# Side-chain edits in a minibinder against a Bacteroidota polyketide cyclase

The target is a polyketide cyclase from Bacteroidota.

Target sequence: MNYRESQNQNQNQNKVEDISQRTMEITRTFEAPVELLWKVLTTPEYIKIWWGPEGFTNTIRKMEVRKGGEWEFTMHGPDGTDFVNTFHYLEVTPKENIVMEHRQHPKFIITVRLFSEGDRTKVIWQNIFDSVPTMEEAIRAFQVDVGLVQNMERLGQYLQQQQQT

Starting minibinder: MPVDVDLEGAELYLKFHENGLVYILAQFRDPDDGKYGYKLYYRREDRPDWYALPPSRSPKALLHEVKRQ

The predicted pose of the binder on its target:
Amino acid sequence: MNYRESQNQNQNQNKVEDISQRTMEITRTFEAPVELLWKVLTTPEYIKIWWGPEGFTNTIRKMEVRKGGEWEFTMHGPDGTDFVNTFHYLEVTPKENIVMEHRQHPKFIITVRLFSEGDRTKVIWQNIFDSVPTMEEAIRAFQVDVGLVQNMERLGQYLQQQQQT
Amino acid sequence: MPVDVDLEGAELYLKFHENGLVYILAQFRDPDDGKYGYKLYYRREDRPDWYALPPSRSPKALLHEVKRQ
Repeated sequence: MNYRESQNQNQNQNKVEDISQRTMEITRTFEAPVELLWKVLTTPEYIKIWWGPEGFTNTIRKMEVRKGGEWEFTMHGPDGTDFVNTFHYLEVTPKENIVMEHRQHPKFIITVRLFSEGDRTKVIWQNIFDSVPTMEEAIRAFQVDVGLVQNMERLGQYLQQQQQT
Repeated sequence: MPVDVDLEGAELYLKFHENGLVYILAQFRDPDDGKYGYKLYYRREDRPDWYALPPSRSPKALLHEVKRQ
């Protein structure tokens, strides 16, 4: 009987992928109260205008903003390519938190946390990919790092337009 | 040359990991002309020293250039 062989196998089972290595996080304080932020994140007529990377438009089939609801839409790329998207809402806490799961490849969860600061709102937005290779492919094939920045810029511009006199 | 990460006045910042590196892309408003500029900081996950690319008006250009390193 050889007892030393059983001790060398534990290293493979204890490798845990750090969630931060598969998370793309953007932080921004918007010059808008949390009530407006919530409205533009959850109302189809508003979100369809600002959602997506630069040059994309979308058509929404349905948007059921509640735990267990679905948001189904098609992104129309600037080159004419269509991308069918479905998010499944895992959590919806009004004016505080949205968690939703992207059901197509690349698979990821979006978390959106809102922190009211009076007339301003701090937003922490995370895309949490199901694996490091998935995130790396999303960056390489779809430039999701560039796209997330552009999407936040569109949201900021939209919020500013909604508040102009 | 190593740099200090300075996010004072950043209106937006993106943080992520890729290929053993940590990236921070920060957006600033230039006080002279009111237009946006971007800085990209990066470091190795196992090292404390940060590096930066020259600032750019294009976040896409910065993100593309750092990956050519």

All structures and outcomes here are computed rather than measured, with each effect drawn from a comparison of predicted interfaces.

## 1. Asn19→Leu

The Asn19→Leu variant is predicted to bind about as tightly as the starting design, which remains the running best. Binder residue 19 lies in the loop after the first strand and hydrogen-bonds through its backbone to target Glu136. Leucine keeps that bond and adds some packing against the same glutamate, to no evident benefit.

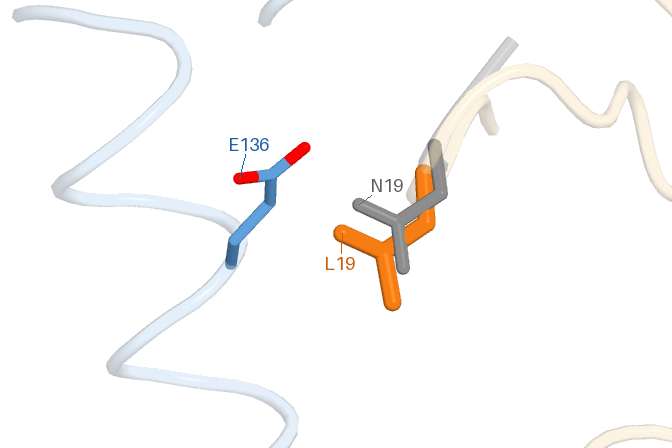
Asn19→Leu beside target Glu136, with the old side chain in gray, the new one in orange and the target in blue. Only one of the repeated predictions is pictured each time, with dashes for its possible hydrogen bonds; the text counts only contacts that most of the models share.

## 2. Pro59→Ser

Consider Pro59→Ser, which improves predicted binding and is carried forward. The proline, in the binder's first helix, has no lasting contact with the target, and serine only grazes target Val149. The contacts hardly explain the gain. Removing proline's rigid ring may let the helix settle more comfortably beside the target.

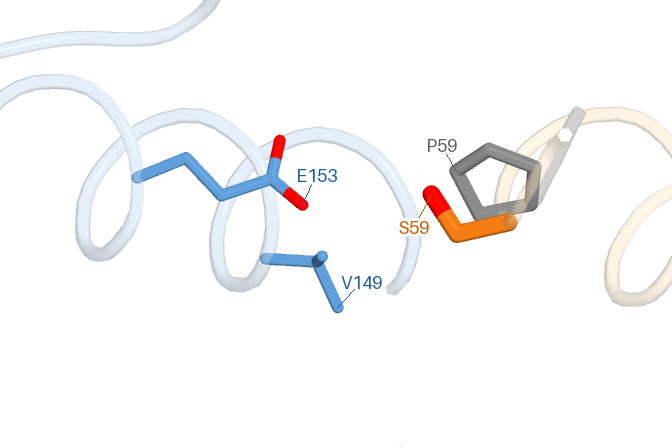
Pro59→Ser with target Val149 and Glu153.

## 3. Leu14→Lys + Glu18→Met

The computed outcome of Leu14→Lys + Glu18→Met is a greatly destabilized complex, and neither edit is kept. In the running best, binder Leu14 rests against target Met24, Ile26, Asp145 and Val149, while Glu18, farther along the binder's first strand, meets target Ile139. The variant cannot be placed reliably on the target. A positive charge among largely nonpolar neighbours is a plausible cause, but this candidate cannot separate the two edits.

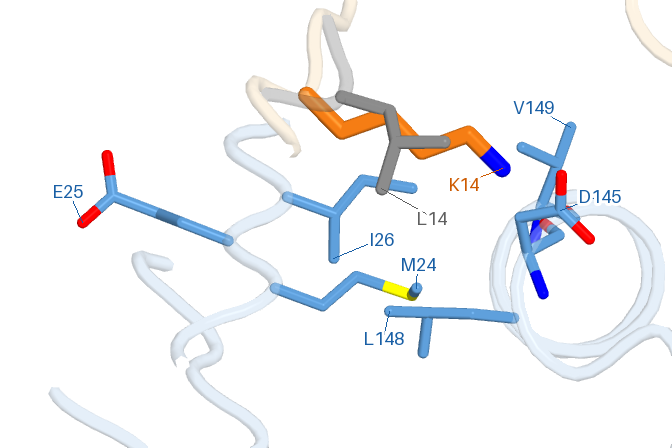
Leu14→Lys laid onto the earlier design's pose, near target Met24, Ile26, Asp145 and Val149.

## 4. Leu14→Met

Set against the running best, Leu14→Met roughly matches it in predicted binding, so leucine stays. The flexible, nonpolar methionine preserves leucine's contacts and also reaches target Leu148. Elsewhere, binder Leu12 picks up target Met152, and binder Leu25 picks up target Val149. The site seems to have room for a longer side chain without rewarding the extra contact.

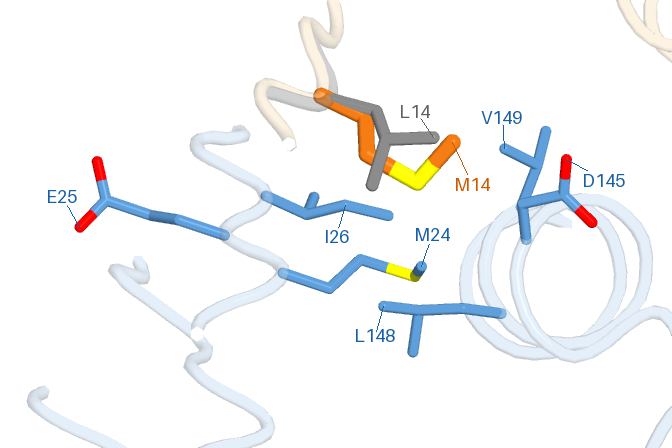
Leu14→Met among target Met24, Ile26, Asp145, Leu148 and Val149.

## 5. Lys15→Gly + Phe16→Thr

The Lys15→Gly + Phe16→Thr variant is expected to bind far less tightly than the running best and is dropped. Binder Lys15 pairs backbone to backbone with target Glu25, and binder Phe16 lies against target Met24, Ile139 and Asp145. No trustworthy arrangement emerges for the edited complex. Glycine could loosen the paired strand, and threonine cannot fill the space of a phenyl ring, so either or both may be responsible.

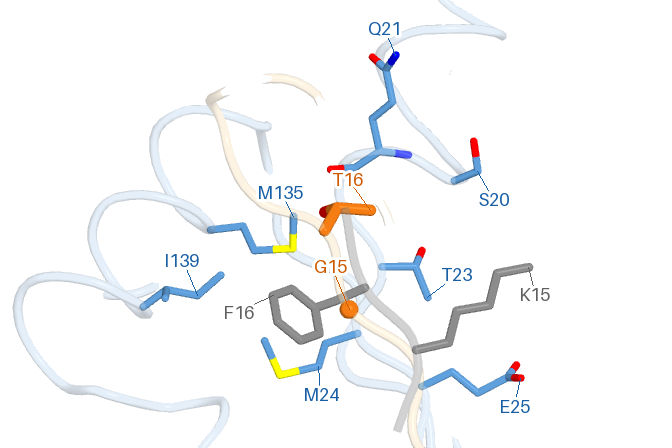
Lys15→Gly + Phe16→Thr laid onto the earlier design's pose, near target Met24, Glu25 and Ile139.

## 6. His17→Gly

Take His17→Gly, which sharply worsens modelled binding and is not kept. Histidine, on the binder's first strand, leans on target Ser20 and Gln21, whereas glycine only brushes target Gln21 and Met135. The cost could come from lost packing or from glycine's backbone freedom, which generally makes a strand harder to hold in shape.

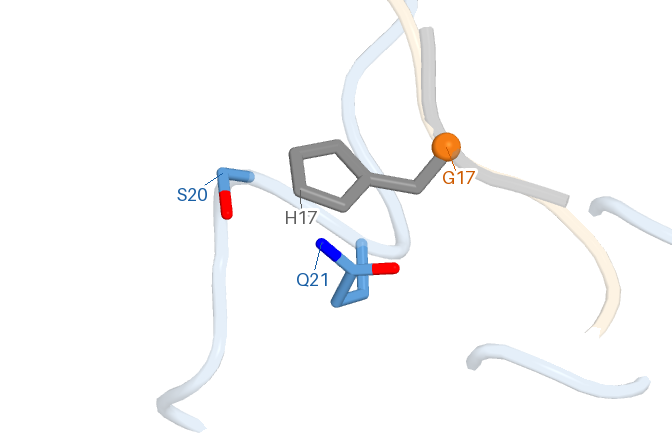
His17→Gly with target Ser20 and Gln21.

## 7. Phe16→Tyr

The predicted result of Phe16→Tyr is a less stable complex, so the binder keeps phenylalanine. Tyrosine retains the packing against target Met24, Ile139 and Asp145, and adds a hydrogen bond to that aspartate. A hydroxyl must shed water to enter an interface, and the new bond may not repay that cost. The extra oxygen might also crowd the site.

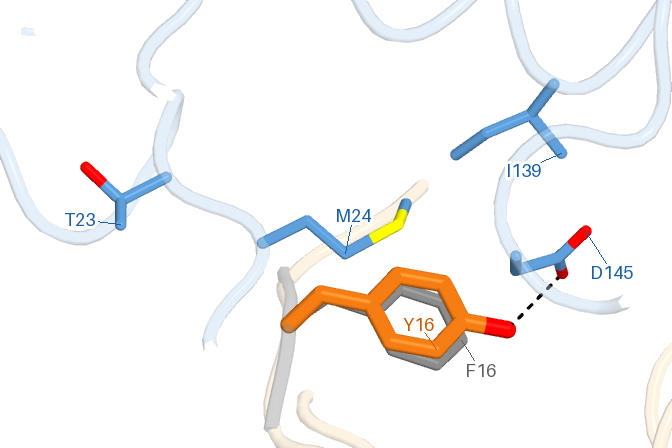
Phe16→Tyr with target Thr23, Met24, Ile139 and Asp145.

## 8. His17→Phe

In the computed ranking, His17→Phe stands about level with the running best and does not replace it. The new ring stays against target Gln21 but gives up target Ser20. Histidine's polar nitrogens therefore appear dispensable, as does its contact with the serine.

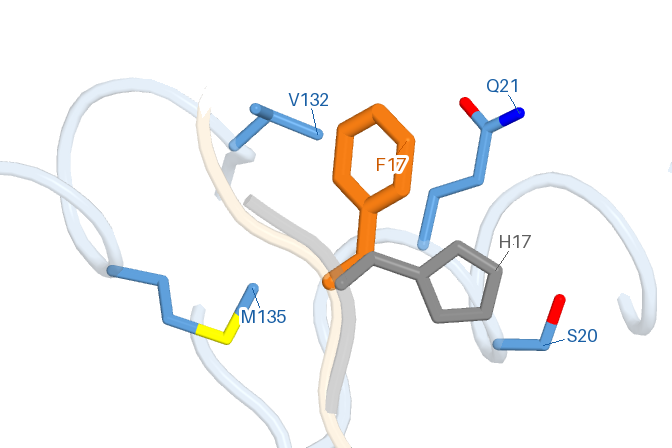
His17→Phe with target Ser20, Gln21, Val132 and Met135.

## 9. Leu12→Phe + Tyr13→Arg

With Leu12→Phe + Tyr13→Arg, the complex is predicted to be far weaker than with the running best, and both edits are set aside. On the binder's first strand, Phe12 keeps leucine's contacts with target Ile26 and Arg28 and adds Val149. Binder Arg13 holds the backbone hydrogen bond to target Thr27 but loses tyrosine's packing there.

Meanwhile, binder Leu14 comes away from target Met24 and Val149. The bulkier ring may be displacing it, although arginine's share of the damage cannot be isolated.

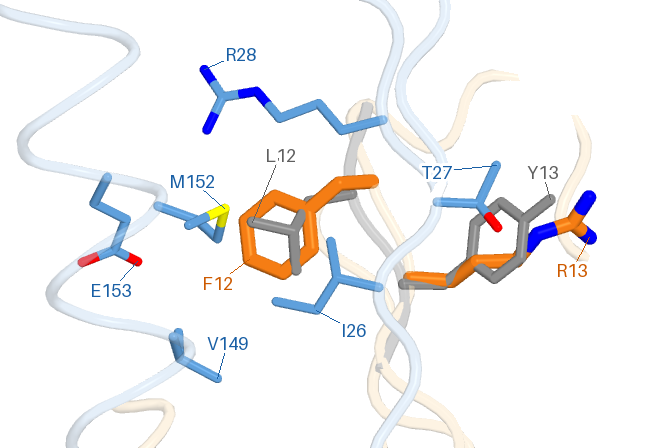
Leu12→Phe + Tyr13→Arg near target Ile26, Thr27, Arg28 and Val149.

## 10. His17→Thr

Now consider His17→Thr, which leaves predicted binding much as it was, so histidine stays. Threonine makes only glancing contact with target Ser20, Gln21 and Met135. Since histidine's packing can go at so little cost, the glycine penalty more likely comes from the backbone. Threonine, branched at its β-carbon, suits a strand well.

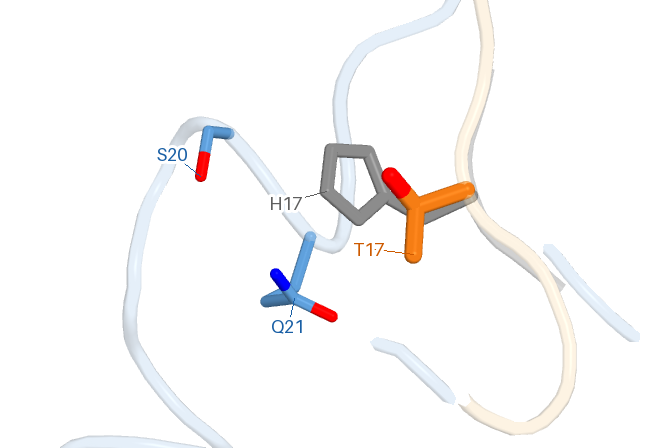
His17→Thr with target Ser20 and Gln21.

## 11. His17→Arg

The modelled outcome of His17→Arg is a complex of about the same stability, and the running best holds. Like threonine, arginine trades histidine's packing for a light touch on target Ser20, Gln21 and Met135. Aromatic, small polar and charged residues all serve at binder position 17, suggesting that having a side chain matters more than its chemistry.

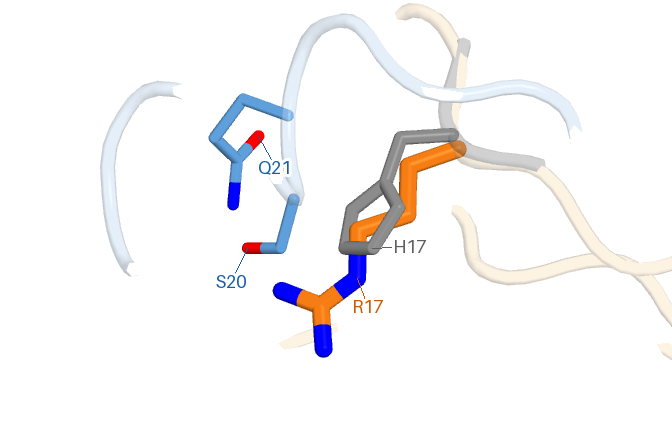
His17→Arg with target Ser20 and Gln21.

## 12. Glu18→Phe

Compared with the running best, Glu18→Phe comes out ahead in predicted binding and is carried forward alongside Pro59→Ser. At this end of the binder's first strand, glutamate rests only on target Ile139. Phenylalanine spreads across Glu136, Ile139 and Arg140 on one face of a target helix.

The ring probably benefits from covering the isoleucine and the aliphatic stems of its charged neighbours. Removing a negative charge near target Glu136 may help too.

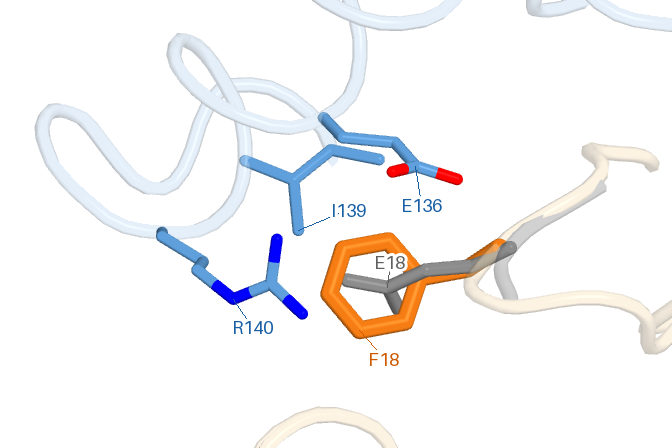
Glu18→Phe with target Glu136, Ile139 and Arg140.

## 13. Lys67→Ala

The Lys67→Ala variant is computed to bind about as tightly as the running best and is not adopted. Lys67 reaches from the binder's helix to lie against target Ile139 and form a salt bridge with target Asp145. Alanine makes no persistent contact. Salt bridges often barely repay the cost of removing water from their charges, which may be why this one is not missed.

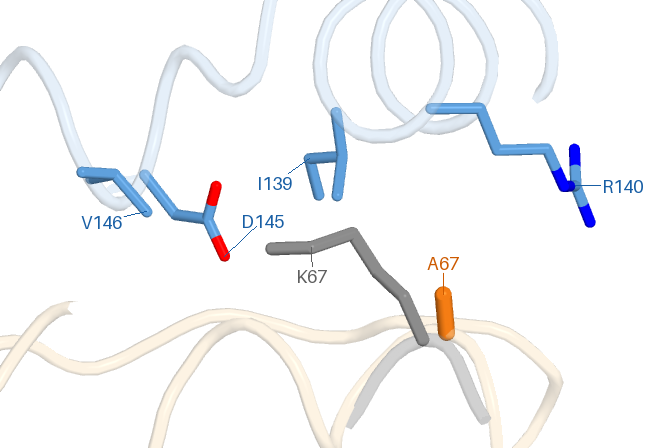
Lys67→Ala with target Ile139, Arg140, Asp145 and Val146.

## 14. Lys67→Asn

Take Lys67→Asn, which has little effect on expected binding, so lysine remains. Asparagine maintains the contact with target Ile139 but, being neutral, cannot form the salt bridge to target Asp145. Together with alanine, it suggests that the interface depends little on this binder side chain.

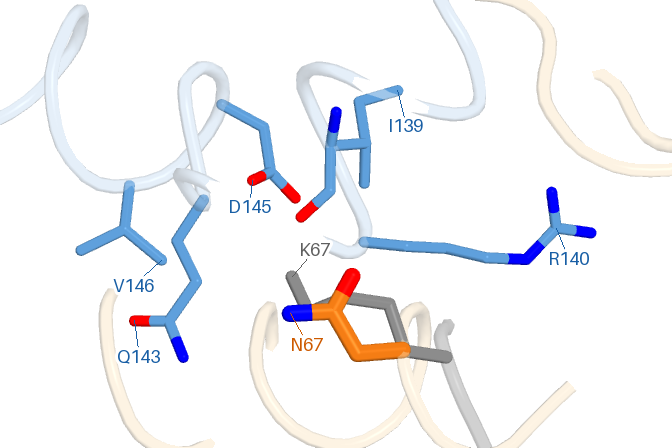
Lys67→Asn near target Ile139, Gln143 and Asp145.

## 15. Leu14→Asn

The predicted effect of Leu14→Asn is to destabilize the complex, and the edit is dropped. In the current running best, binder Leu14 touches target Met24, Ile26 and Val149. Asparagine keeps the latter two but loses Met24, and a new contact between binder Leu25 and target Val149 does not compensate. A short polar amide seems a poor filling for this space between the target's strand and helix.

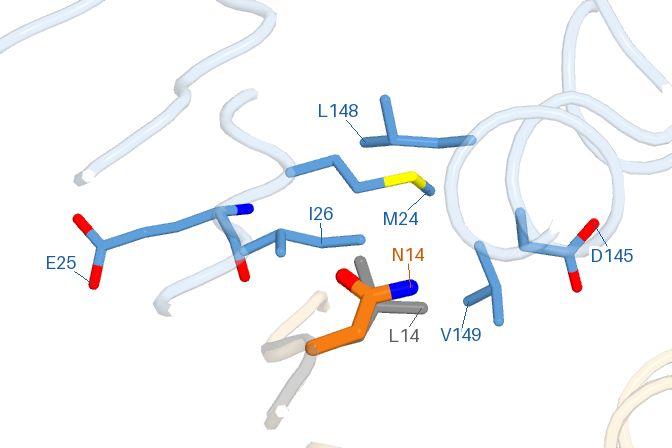
Leu14→Asn near target Met24, Ile26 and Val149.

## 16. Leu14→Glu

Ranked against the running best, Leu14→Glu is roughly its equal in modelled binding, and leucine is retained. Glutamate preserves the contacts with target Met24, Ile26 and Val149 and adds Asp145, while binder Leu25 again meets target Val149.

Position 14 thus need not be strictly hydrophobic. Leucine, methionine and glutamate all touch target Met24 and asparagine does not, so reach may be what counts. The contacts do not explain why a negative charge is tolerated beside target Asp145.

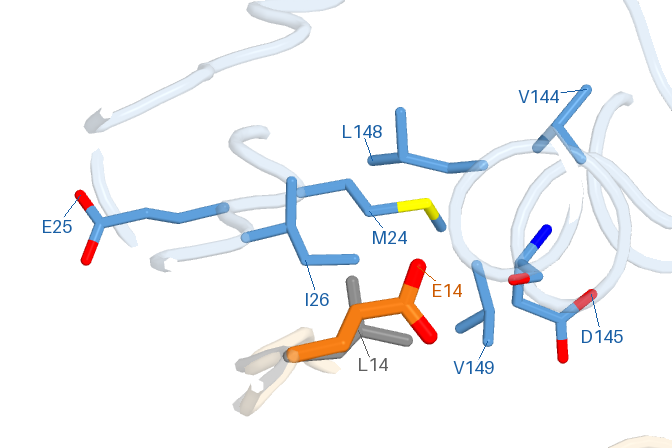
Leu14→Glu near target Met24, Ile26, Asp145 and Val149.

## 17. Tyr13→Val + Tyr23→Val

The Tyr13→Val + Tyr23→Val variant is predicted to bind more tightly than the running best, and both edits are kept. Binder Val13 preserves the backbone hydrogen bond to target Thr27 while giving up tyrosine's packing on it. Position 23, on the binder's second strand, has no regular target contact before or after.

The contacts offer no reason for the gain. Valine favors strand geometry and may steady the binder's sheet, but neither edit can be credited alone.

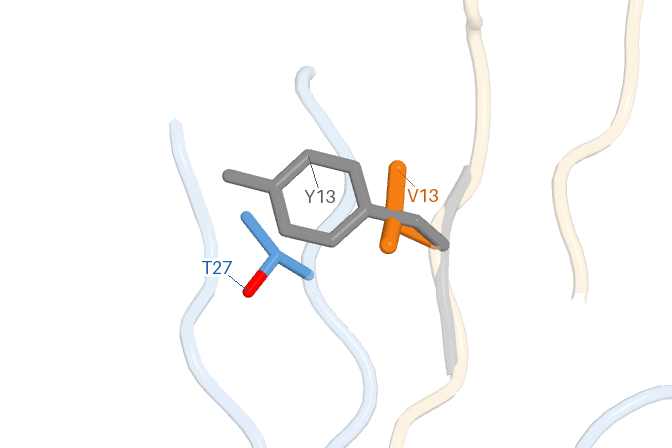
Tyr13→Val with target Thr27.

## The overall best and what this target wants

Candidate 17 is the overall best, carrying Tyr13→Val + Glu18→Phe + Tyr23→Val + Pro59→Ser. Its interface is confidently modelled, and its predicted binding is far better than that of the start.

Final sequence: MPVDVDLEGAELVLKFHFNGLVVILAQFRDPDDGKYGYKLYYRREDRPDWYALPPSRSSKALLHEVKRQ

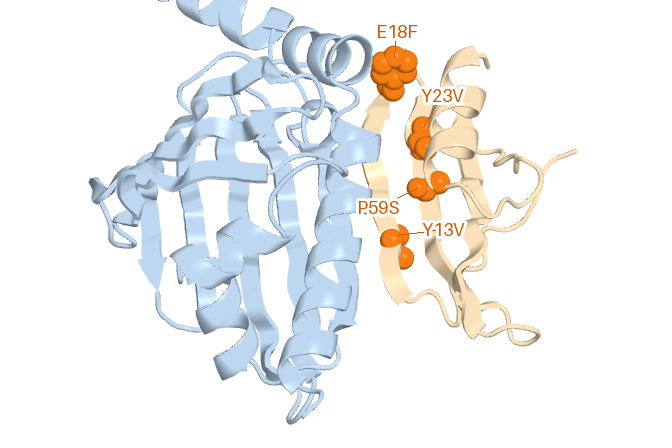
The whole final complex, with the target in pale blue, the binder in pale orange and side chains that differ from the start as orange spheres.

The predictions favor a binder whose first strand pairs with the target's, through backbone bonds from binder positions 13 and 15 to target Thr27 and Glu25. Along that strand, they favor a side chain at 14 that reaches target Met24, phenylalanine at 16, and another phenylalanine at 18 to cover the target helix around Ile139. Binder Leu12 lies against target Ile26 and Arg28. Binder Gln27 and Tyr38 hydrogen-bond to target Glu153, and binder Lys60 and Leu63 meet target Val146, though no candidate tests their importance.

The predictions also prefer serine to proline at binder position 59, and valines at 13 and 23 as a pair. Positions 19 and 67 tolerate the replacements tried, as does 17 apart from glycine. Besides that glycine, the choices to avoid for predicted binding are asparagine at 14, tyrosine at 16, and the combinations Leu14→Lys + Glu18→Met, Lys15→Gly + Phe16→Thr and Leu12→Phe + Tyr13→Arg.